Scientist: The target is a calcium-binding protein from an unclassified Mesorhizobium, possibly a single domain of it: MWTSASYALSAGTSIEVIGTTKDAGTTAIDLTGNESAQTIQGNAGANVINGGGGADKLSGFGGNDIFVFNSALGNGNVDKVTDFNPSQNKIHLDDAIFADLELGTLASDSFFAGNAAHDSSDHIIYNSSTGALSYDSDGTGGASQTLFATLSPDLSLTAASFFVT

The starting minibinder is: FRNMMLRSYSTAIRVLELLLSQVKKNDVDDREIDRVINEIEDPDLRYRVRAIVMILLNAFRKPGVDMEKLERRIRRMIKYYEMKKAEV

Modelled complex:
């Protein structure tokens, strides 16, 4: 399915691919998948991309893109963001899903780049070797971390890449 | 730059106040909200507010939505931008 305007799939729709009619276009276009796995491809403009449920493949194709995560964690809901660029792109996290985070720009002590949380304040964990992005509700506490996305390895992520709504 | 950011944060607050009013009345007008979003002068803030509105409207449209919690979330985001505006 190819669109020149912002579009959201209805629940139960069996479309697997959402893209823009002009990959090099700079129009700001927002794309939202449904509960199934989709491939979602933006354009060269600013895109707000939300895969919805399922294991999605998300590509921003340049521009100042925002990738939204507001679906239940676990159960295979792990999106791959193929071209995340920390200098241009942001990740928005839904506070209803990521409930232990404070609203706004992610607090610097809530982010850790490593294999697992290193203290109780680490809630967003990025493994630079694999690209894995995980949420841990209590850091080094008893809760397990949950993979919710995979980015490219070796990105220069910081807490500033994340915003909580 | 300072004046542009002050106006941009003011408009972002206005978007969220409009959203709050519309969800309380169960009378959401996506085009009206989008029009005010597009008045935000700072492009980075504009795109961030667009994503915020998407998240909040998605929550509003889920069956069984807890309206008290949703309204509280929107008010907390308004307060967040009031604080950001005061820091300019």
């Amino acid at each position: 399915m190819w669109t020149s305007a912002s579009y959201a799939l209805s629940a139960g729709t069996s479309i697997e691919v959402i893209g823009t009619t002009k990959d090099a276009g700079t129009t700001a276009i927002d794309l939202t998948g449904n509960e199934s796995a989709q491939t979602i491809q933006g354009n060269a403009g600013a895109n707000v991309i939300n895969g919805g449920g399922g294991a999605d493949k998300l590509s921003g194709f340049g521009g100042n893109d925002i990738f939204v995560f507001n679906s239940a964690l676990g159960n295979g809901n792990v999106d791959k963001v193929t071209d995340f660029n920390p200098s241009q792109n942001k990740i928005h996290l839904d506070d209803a899903i990521f409930a232990d985070l404070e609203l706004g720009t992610l607090a610097s002590d809530s982010f850790f780049a490593g294999n697992a949380a290193h203290d109780s304040s680490d809630h967003i964990i990025y493994n630079s070797s694999t690209g894995a992005l995980s949420y841990d509700s209590d850091g080094t506490g008893g809760a397990s971390q949950t993979l919710f996305a995979t980015l490219s390895p070796d990105l220069s992520l910081t807490a500033a890449s994340f915003f909580v709504t | 730059f300072r004046n542009m950011m002050l106006r941009s944060y003011s408009t972002a607050i206005r978007v969220l106040e409009l959203l709050l009013s519309q969800v309380k009345k169960n009378d959401v007008d996506d085009r009206e909200i989008d029009r005010v979003i597009n008045e935000i002068e700072d492009p980075d803030l504009r795109y961030r507010v667009r994503a915020i509105v998407m998240i909040l409207l998605n929550a509003f449209r889920k069956p069984g939505v807890d309206m008290e919690k949703l309204e509280r979330r929107i008010r907390r985001m308004i307060k967040y931008y009031e604080m950001k505006k005061a820091e300019v």

All structures and binding outcomes here are computed predictions, not measurements.

How would you classify the binder change R48K: affinity-enhancing, affinity-reducing or neutral?

Colleague: Predicted to be about neutral, so the starting design remains our reference, the best so far. On binder helix 3, R48 rests against target H92 and F163, close to the like charge of target K90. Lysine avoids that close approach but loses F163, so the effects may cancel.

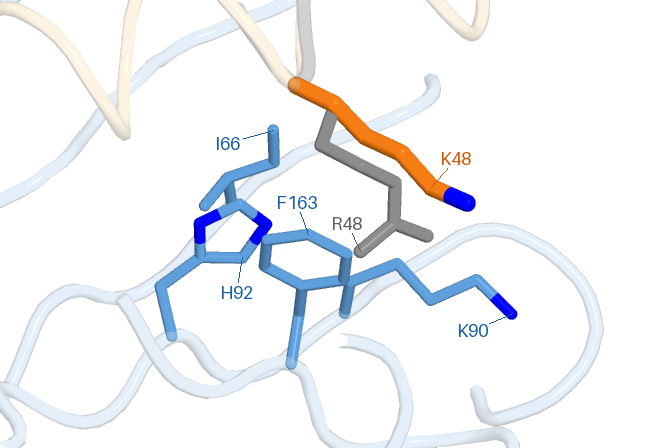
R48K beside target I66, K90, H92 and F163, with the old side chain gray, the new one orange and target residues blue. Each close-up shows one of several predicted models, with close polar atoms joined by dashes; the text follows the consensus of the predictions, so the two can differ.

Scientist: Is R48E likely to make the binder stickier?

Colleague: Yes, it is predicted to be stickier, and it becomes the reference. Glutamate keeps the packing against target H92 and F163 while removing the positive charge near K90. No salt bridge appears, so the gain probably comes from relieving repulsion without sacrificing packing.

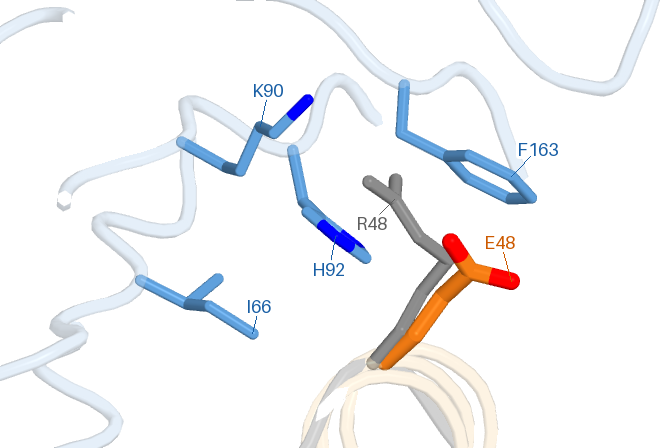
R48E beside target I66, K90, H92 and F163.

Scientist: Is the R76K variant a better binder than the reference?

Colleague: No, they are modelled as on par, and arginine stays. On binder helix 4, R76 forms a salt bridge with target D95 and leans on L103. Lysine keeps only L103, while binder Y47 gains contact with target N64. The bridge may be dispensable here, or the new contact may compensate.

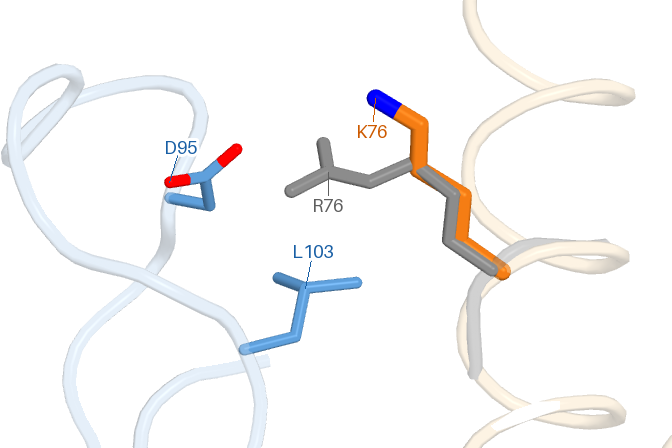
R76K beside target D95 and L103.

Scientist: Is I52T good or bad news for binding?

Colleague: Good news: predicted binding rises, and the change is kept. On binder helix 3, I52 lies against target F163 and T165. Threonine gives up F163 but still touches T165 and now hydrogen-bonds to it. A small polar side chain seems to suit that polar neighbour.

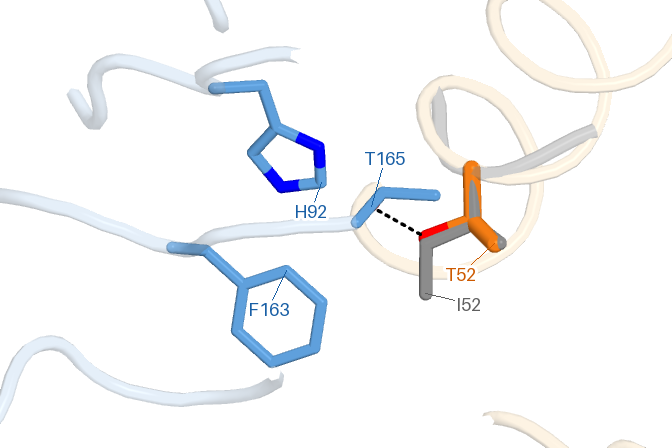
I52T beside target H92, F163 and T165.

Scientist: How would you classify Y47N, R50Y and I55R together?

Colleague: Strongly affinity-reducing in the prediction, so the reference stands. Along binder helix 3, Y47 touches target A28 and A46, R50 pairs with target D30, and I55 sits against target V68, D94 and T165. The variant has no reliable bound arrangement. Losing a salt bridge or burying a charge could hurt, but no single change can be blamed.

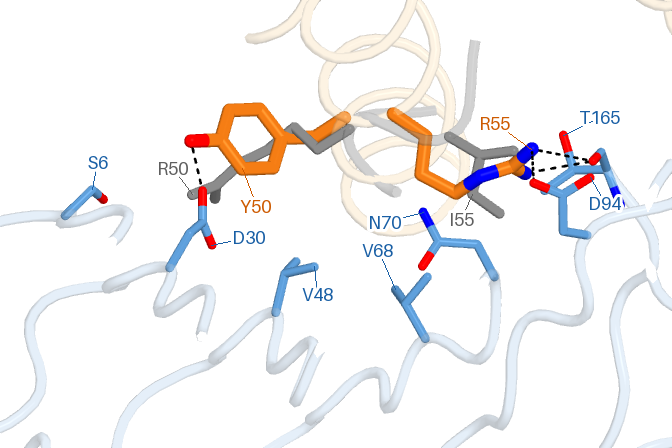
I55R and R50Y among target D30, V48, V68, D94 and T165.

Scientist: Are R50Q, R73Y and R76E together likely to make it stickier?

Colleague: No, it is expected to be far less sticky, and none is kept. In the reference, binder R50, R73 and R76 form salt bridges with target D30, D94 and D95, respectively. The variant cannot be placed with confidence. Removing those positive charges and adding a negative one plausibly spoils the match to this acidic surface.

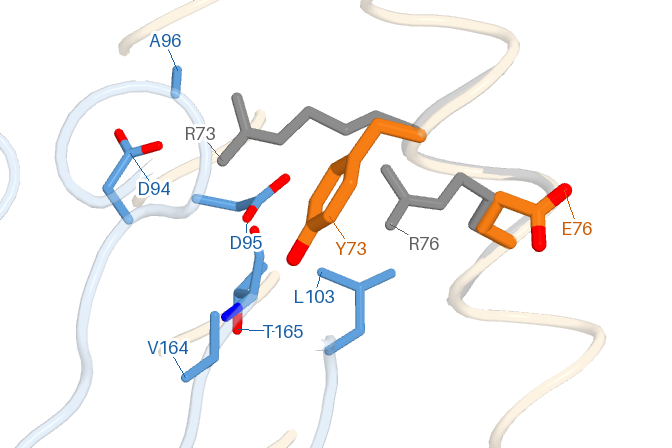
R73Y and R76E, laid onto the earlier design's pose, near target D94, D95, L103 and T165.

Scientist: Does A51W make a better binder than the reference?

Colleague: No, a much poorer one by prediction, so alanine stays. Binder A51, on helix 3, tucks against I66 and H92 on the target's strands. Tryptophan is probably too bulky for that space, although the variant gives no dependable pose to confirm it.

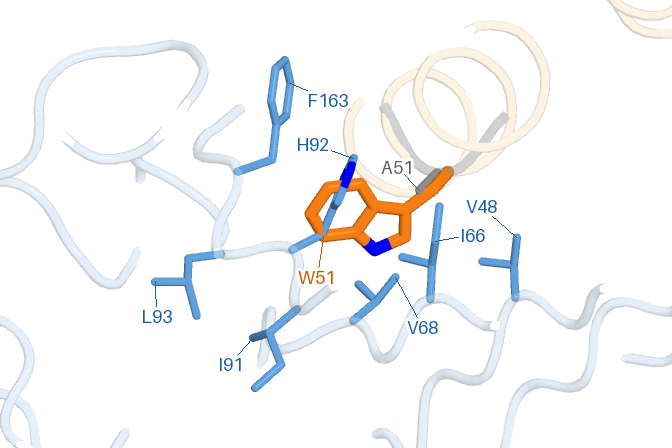
A51W, laid onto the earlier design's pose, among target V48, I66, H92 and F163.

Scientist: What's the news for binding with R73L?

Colleague: Predicted binding suffers, and the reference holds. From binder helix 4, R73 makes a salt bridge with target D94 and a hydrogen bond to the backbone of T165. Leucine trades these for contact with target L103, which apparently does not repay the lost polar interactions.

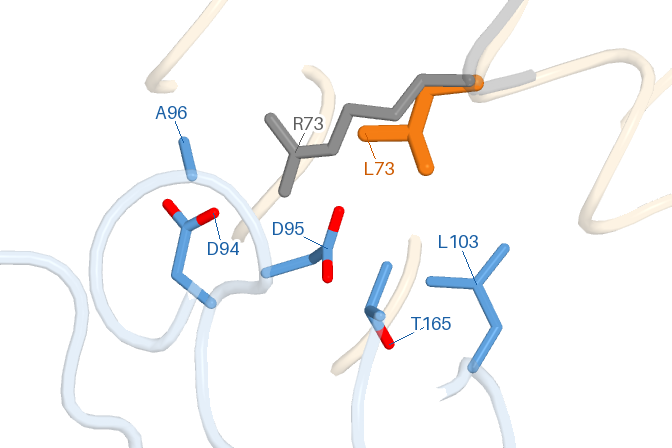
R73L beside target D94, L103 and T165.

Scientist: Is I55Y affinity-enhancing, affinity-reducing or neutral?

Colleague: Sharply affinity-reducing, as computed, so it is dropped. Binder I55 fits against target V68, D94 and T165, whereas the tyrosine variant has no trustworthy placement. A long aromatic side chain may not fit where the compact, branched one does.

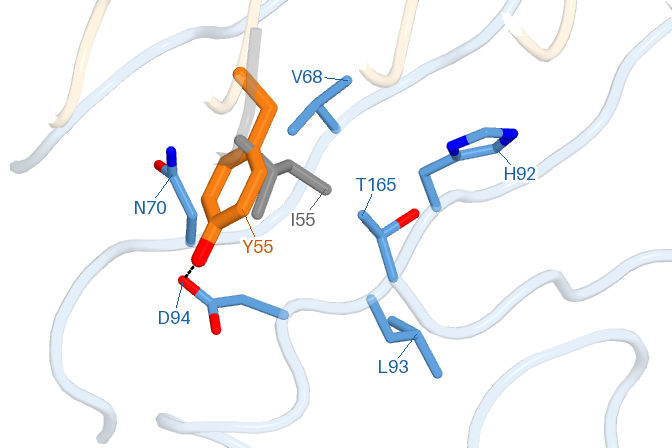
I55Y beside target V68, H92, D94 and T165.

Scientist: Is R73F likely to make the binder stickier?

Colleague: No, the prediction is far less sticky, and arginine remains. Phenylalanine cannot reproduce the bonds to target D94 and the T165 backbone. That echoes the leucine result, but with the binder's position uncertain, the contacts don't explain why this loss is larger.

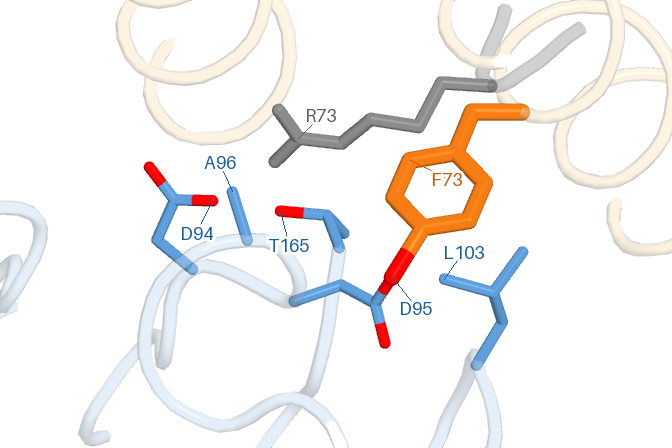
R73F beside target D94, L103 and T165.

Scientist: Is the variant with L56F and N58Y a better binder than the reference?

Colleague: Yes, it is the better binder as modelled, and both helix 3 changes carry forward. Binder F56 touches target T165, as leucine does. Binder N58 only grazes target N50 and N70, whereas tyrosine settles against T32 and N70. Meanwhile, binder M77 loses target L103. The tyrosine's fuller contact may drive the gain, but neither change is tested alone.

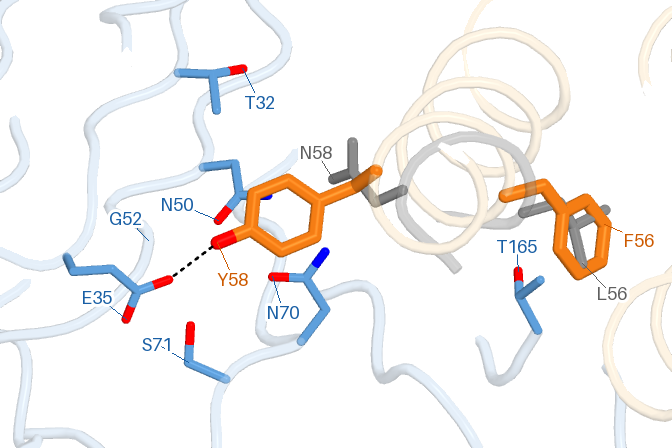
N58Y and L56F among target T32, N50, N70 and T165.

Scientist: Are T11I, A51D and R76K together good or bad news?

Colleague: Good news: computed binding rises, making this the reference. The pose shifts. Binder D51 keeps alanine's contact with target I66, exchanges H92 for F163, and forms a salt bridge with K90. Binder K76 holds target D95 and L103 as arginine does, and position 11, on binder helix 1, has no steady target contact either way.

Binder E48 leaves target F163 for G104 and hydrogen-bonds to T105, including its backbone. Binder Y47 loses target A46, and binder R50 loses its bridge to target D30. The new charge pair with K90 is a plausible contributor, though its effect is not isolated.

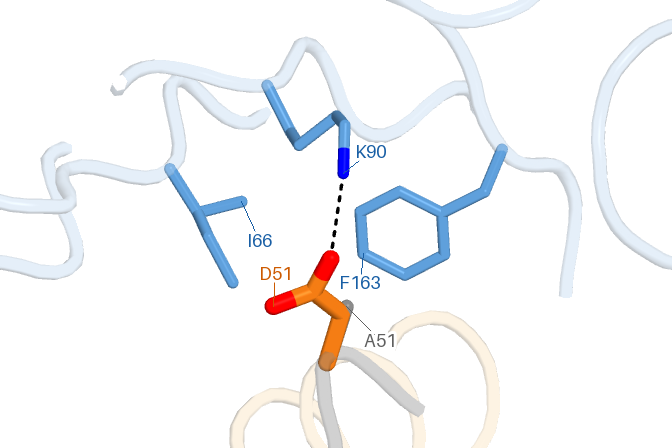
A51D beside target I66, K90 and F163, with the old binder laid onto the new pose.

Scientist: How would you classify E48D, D51F and Y80I together?

Colleague: Strongly affinity-reducing by prediction, so all are discarded. Binder D48 takes over the bridge to target K90 and still bonds to T105, but loses G104 and the T105 backbone. Binder F51 spreads over target N64, I66, N89, K90 and F163 without pairing charges. On binder helix 4, I80 touches target L103 but lacks tyrosine's bond to its backbone and contact with G104.

Binder Y47 gains target K90 and backbone bonds to S87 and Q88. However, binder T52 loses target T165, binder K76 its bridge to target D95, and binder M77 its contact with target L103. The new contacts seem not to make up for a looser hold on the loop around L103.

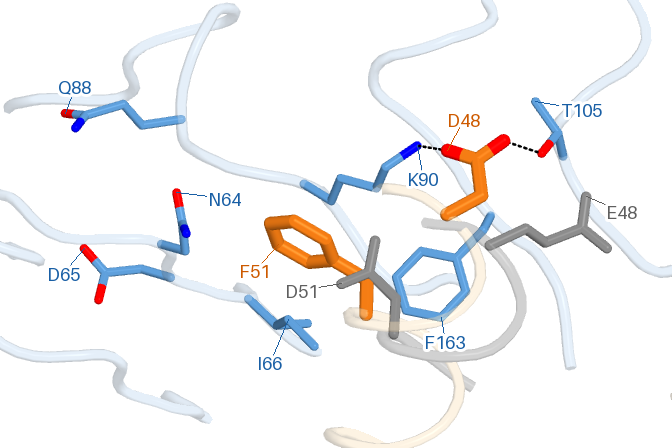
D51F and E48D among target N64, I66, K90, T105 and F163.

Scientist: Is M54R likely to make it stickier?

Colleague: Yes, it is predicted to be stickier, and it joins the reference. On binder helix 3, arginine preserves methionine's packing against target I66 and adds a hydrogen bond to the backbone of N64. Its long stem probably stands in for methionine while its polar tip reaches the loop.

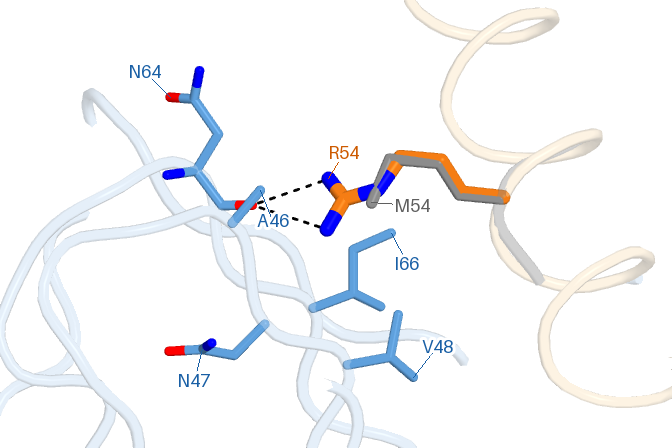
M54R beside target V48, N64 and I66.

Scientist: Is the K76S variant a better binder than the reference?

Colleague: No, it is modelled as poorer, so lysine stays. Serine loses the salt bridge with target D95 and scarcely reaches L103, though binder R73 gains a hydrogen bond to target T165. Since the earlier R76K variant tolerates losing the bridge, reach toward L103 may matter as well as charge.

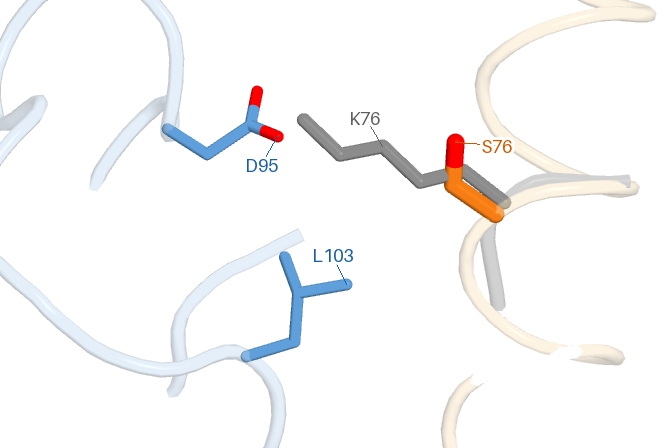
K76S beside target D95 and L103.

Scientist: What's the news for binding with I55V?

Colleague: Predicted binding suffers badly, and isoleucine is retained. Binder I55 now nestles against target I66, H92 and F163, and valine misses F163. Binder E48 and M77 pick up that residue, but E48 loses target G104 and the T105 backbone, and binder D51 loses its bridge to target K90. Removing one carbon appears to unsettle the surrounding interface.

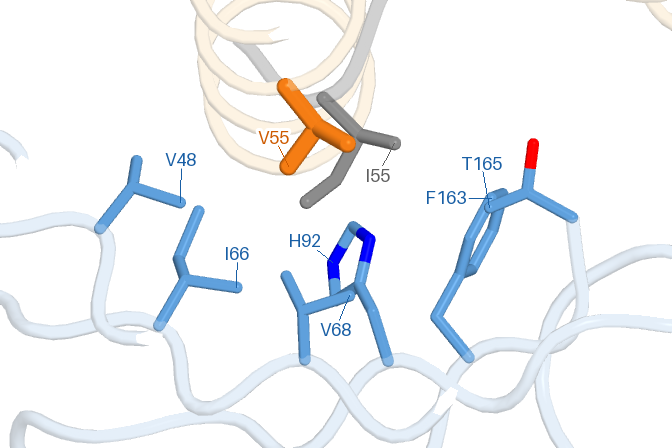
I55V beside target I66, H92 and F163.

Scientist: Is Y80F affinity-enhancing, affinity-reducing or neutral?

Colleague: About neutral in the prediction, so the reference keeps tyrosine. Phenylalanine loses target G104 and the hydrogen bond to the L103 backbone, but lies against E102 and L103. This suggests the ring matters more than the hydroxyl.

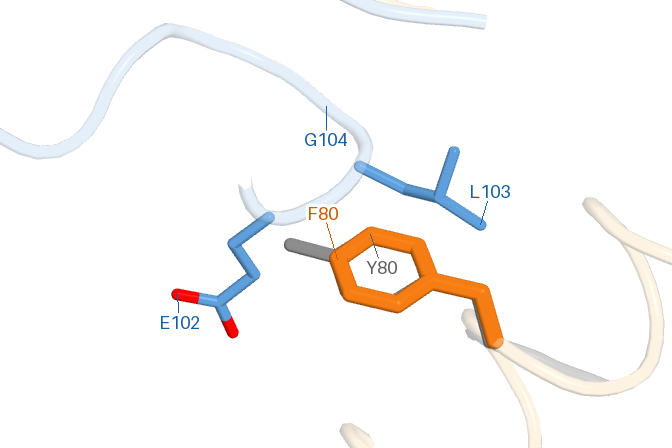
Y80F beside target E102, L103 and G104.

Scientist: Which design is best overall?

Colleague: The one carrying T11I, R48E, A51D, I52T, M54R, L56F, N58Y and R76K. It is predicted to bind far better than the start, with a confidently modelled interface. Its sequence is: FRNMMLRSYSIAIRVLELLLSQVKKNDVDDREIDRVINEIEDPDLRYEVRDTVRIFLYAFRKPGVDMEKLERRIRKMIKYYEMKKAEV

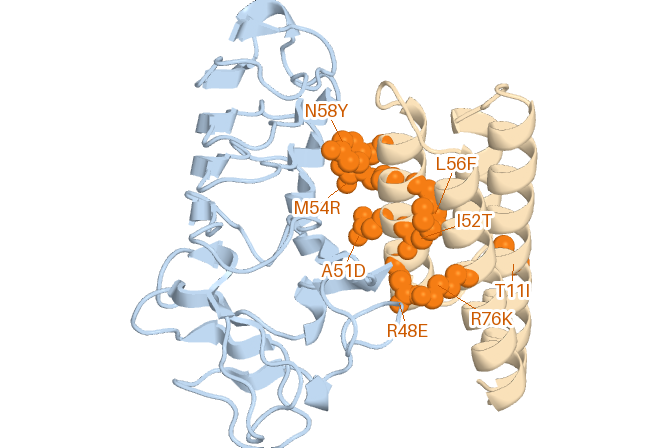
The whole final complex, with the target pale blue, the binder pale orange and side chains that differ from the start as orange spheres.

Scientist: What does this target want from a binder?

Colleague: The predictions favor a closely fitted hydrophobic centre ringed by polar partners. On binder helix 3, that means isoleucine at 55 against target I66, H92 and F163. Around it, they favor glutamate at 48 for target T105, aspartate at 51 for target K90, threonine at 52 against target T165, and arginine at 54 for the target's N64 backbone. Tyrosine at 58 ends up covering target D30 and V48 and hydrogen-bonding to T32 and N50. The support for binder D51 and Y58 comes only from combined changes.

On binder helix 4, they favor a long, positive side chain at 76 for target D95 and L103, and an aromatic ring at 80 against the L103 loop. Binder M77 adds packing on target L103 and T165, though it is never varied.

They disfavor shrinking or enlarging binder I55, shortening 76 to serine, placing bulky aromatics at 51 and, at least in the earlier pose, replacing R73 with a hydrophobic residue opposite the target's acidic D94.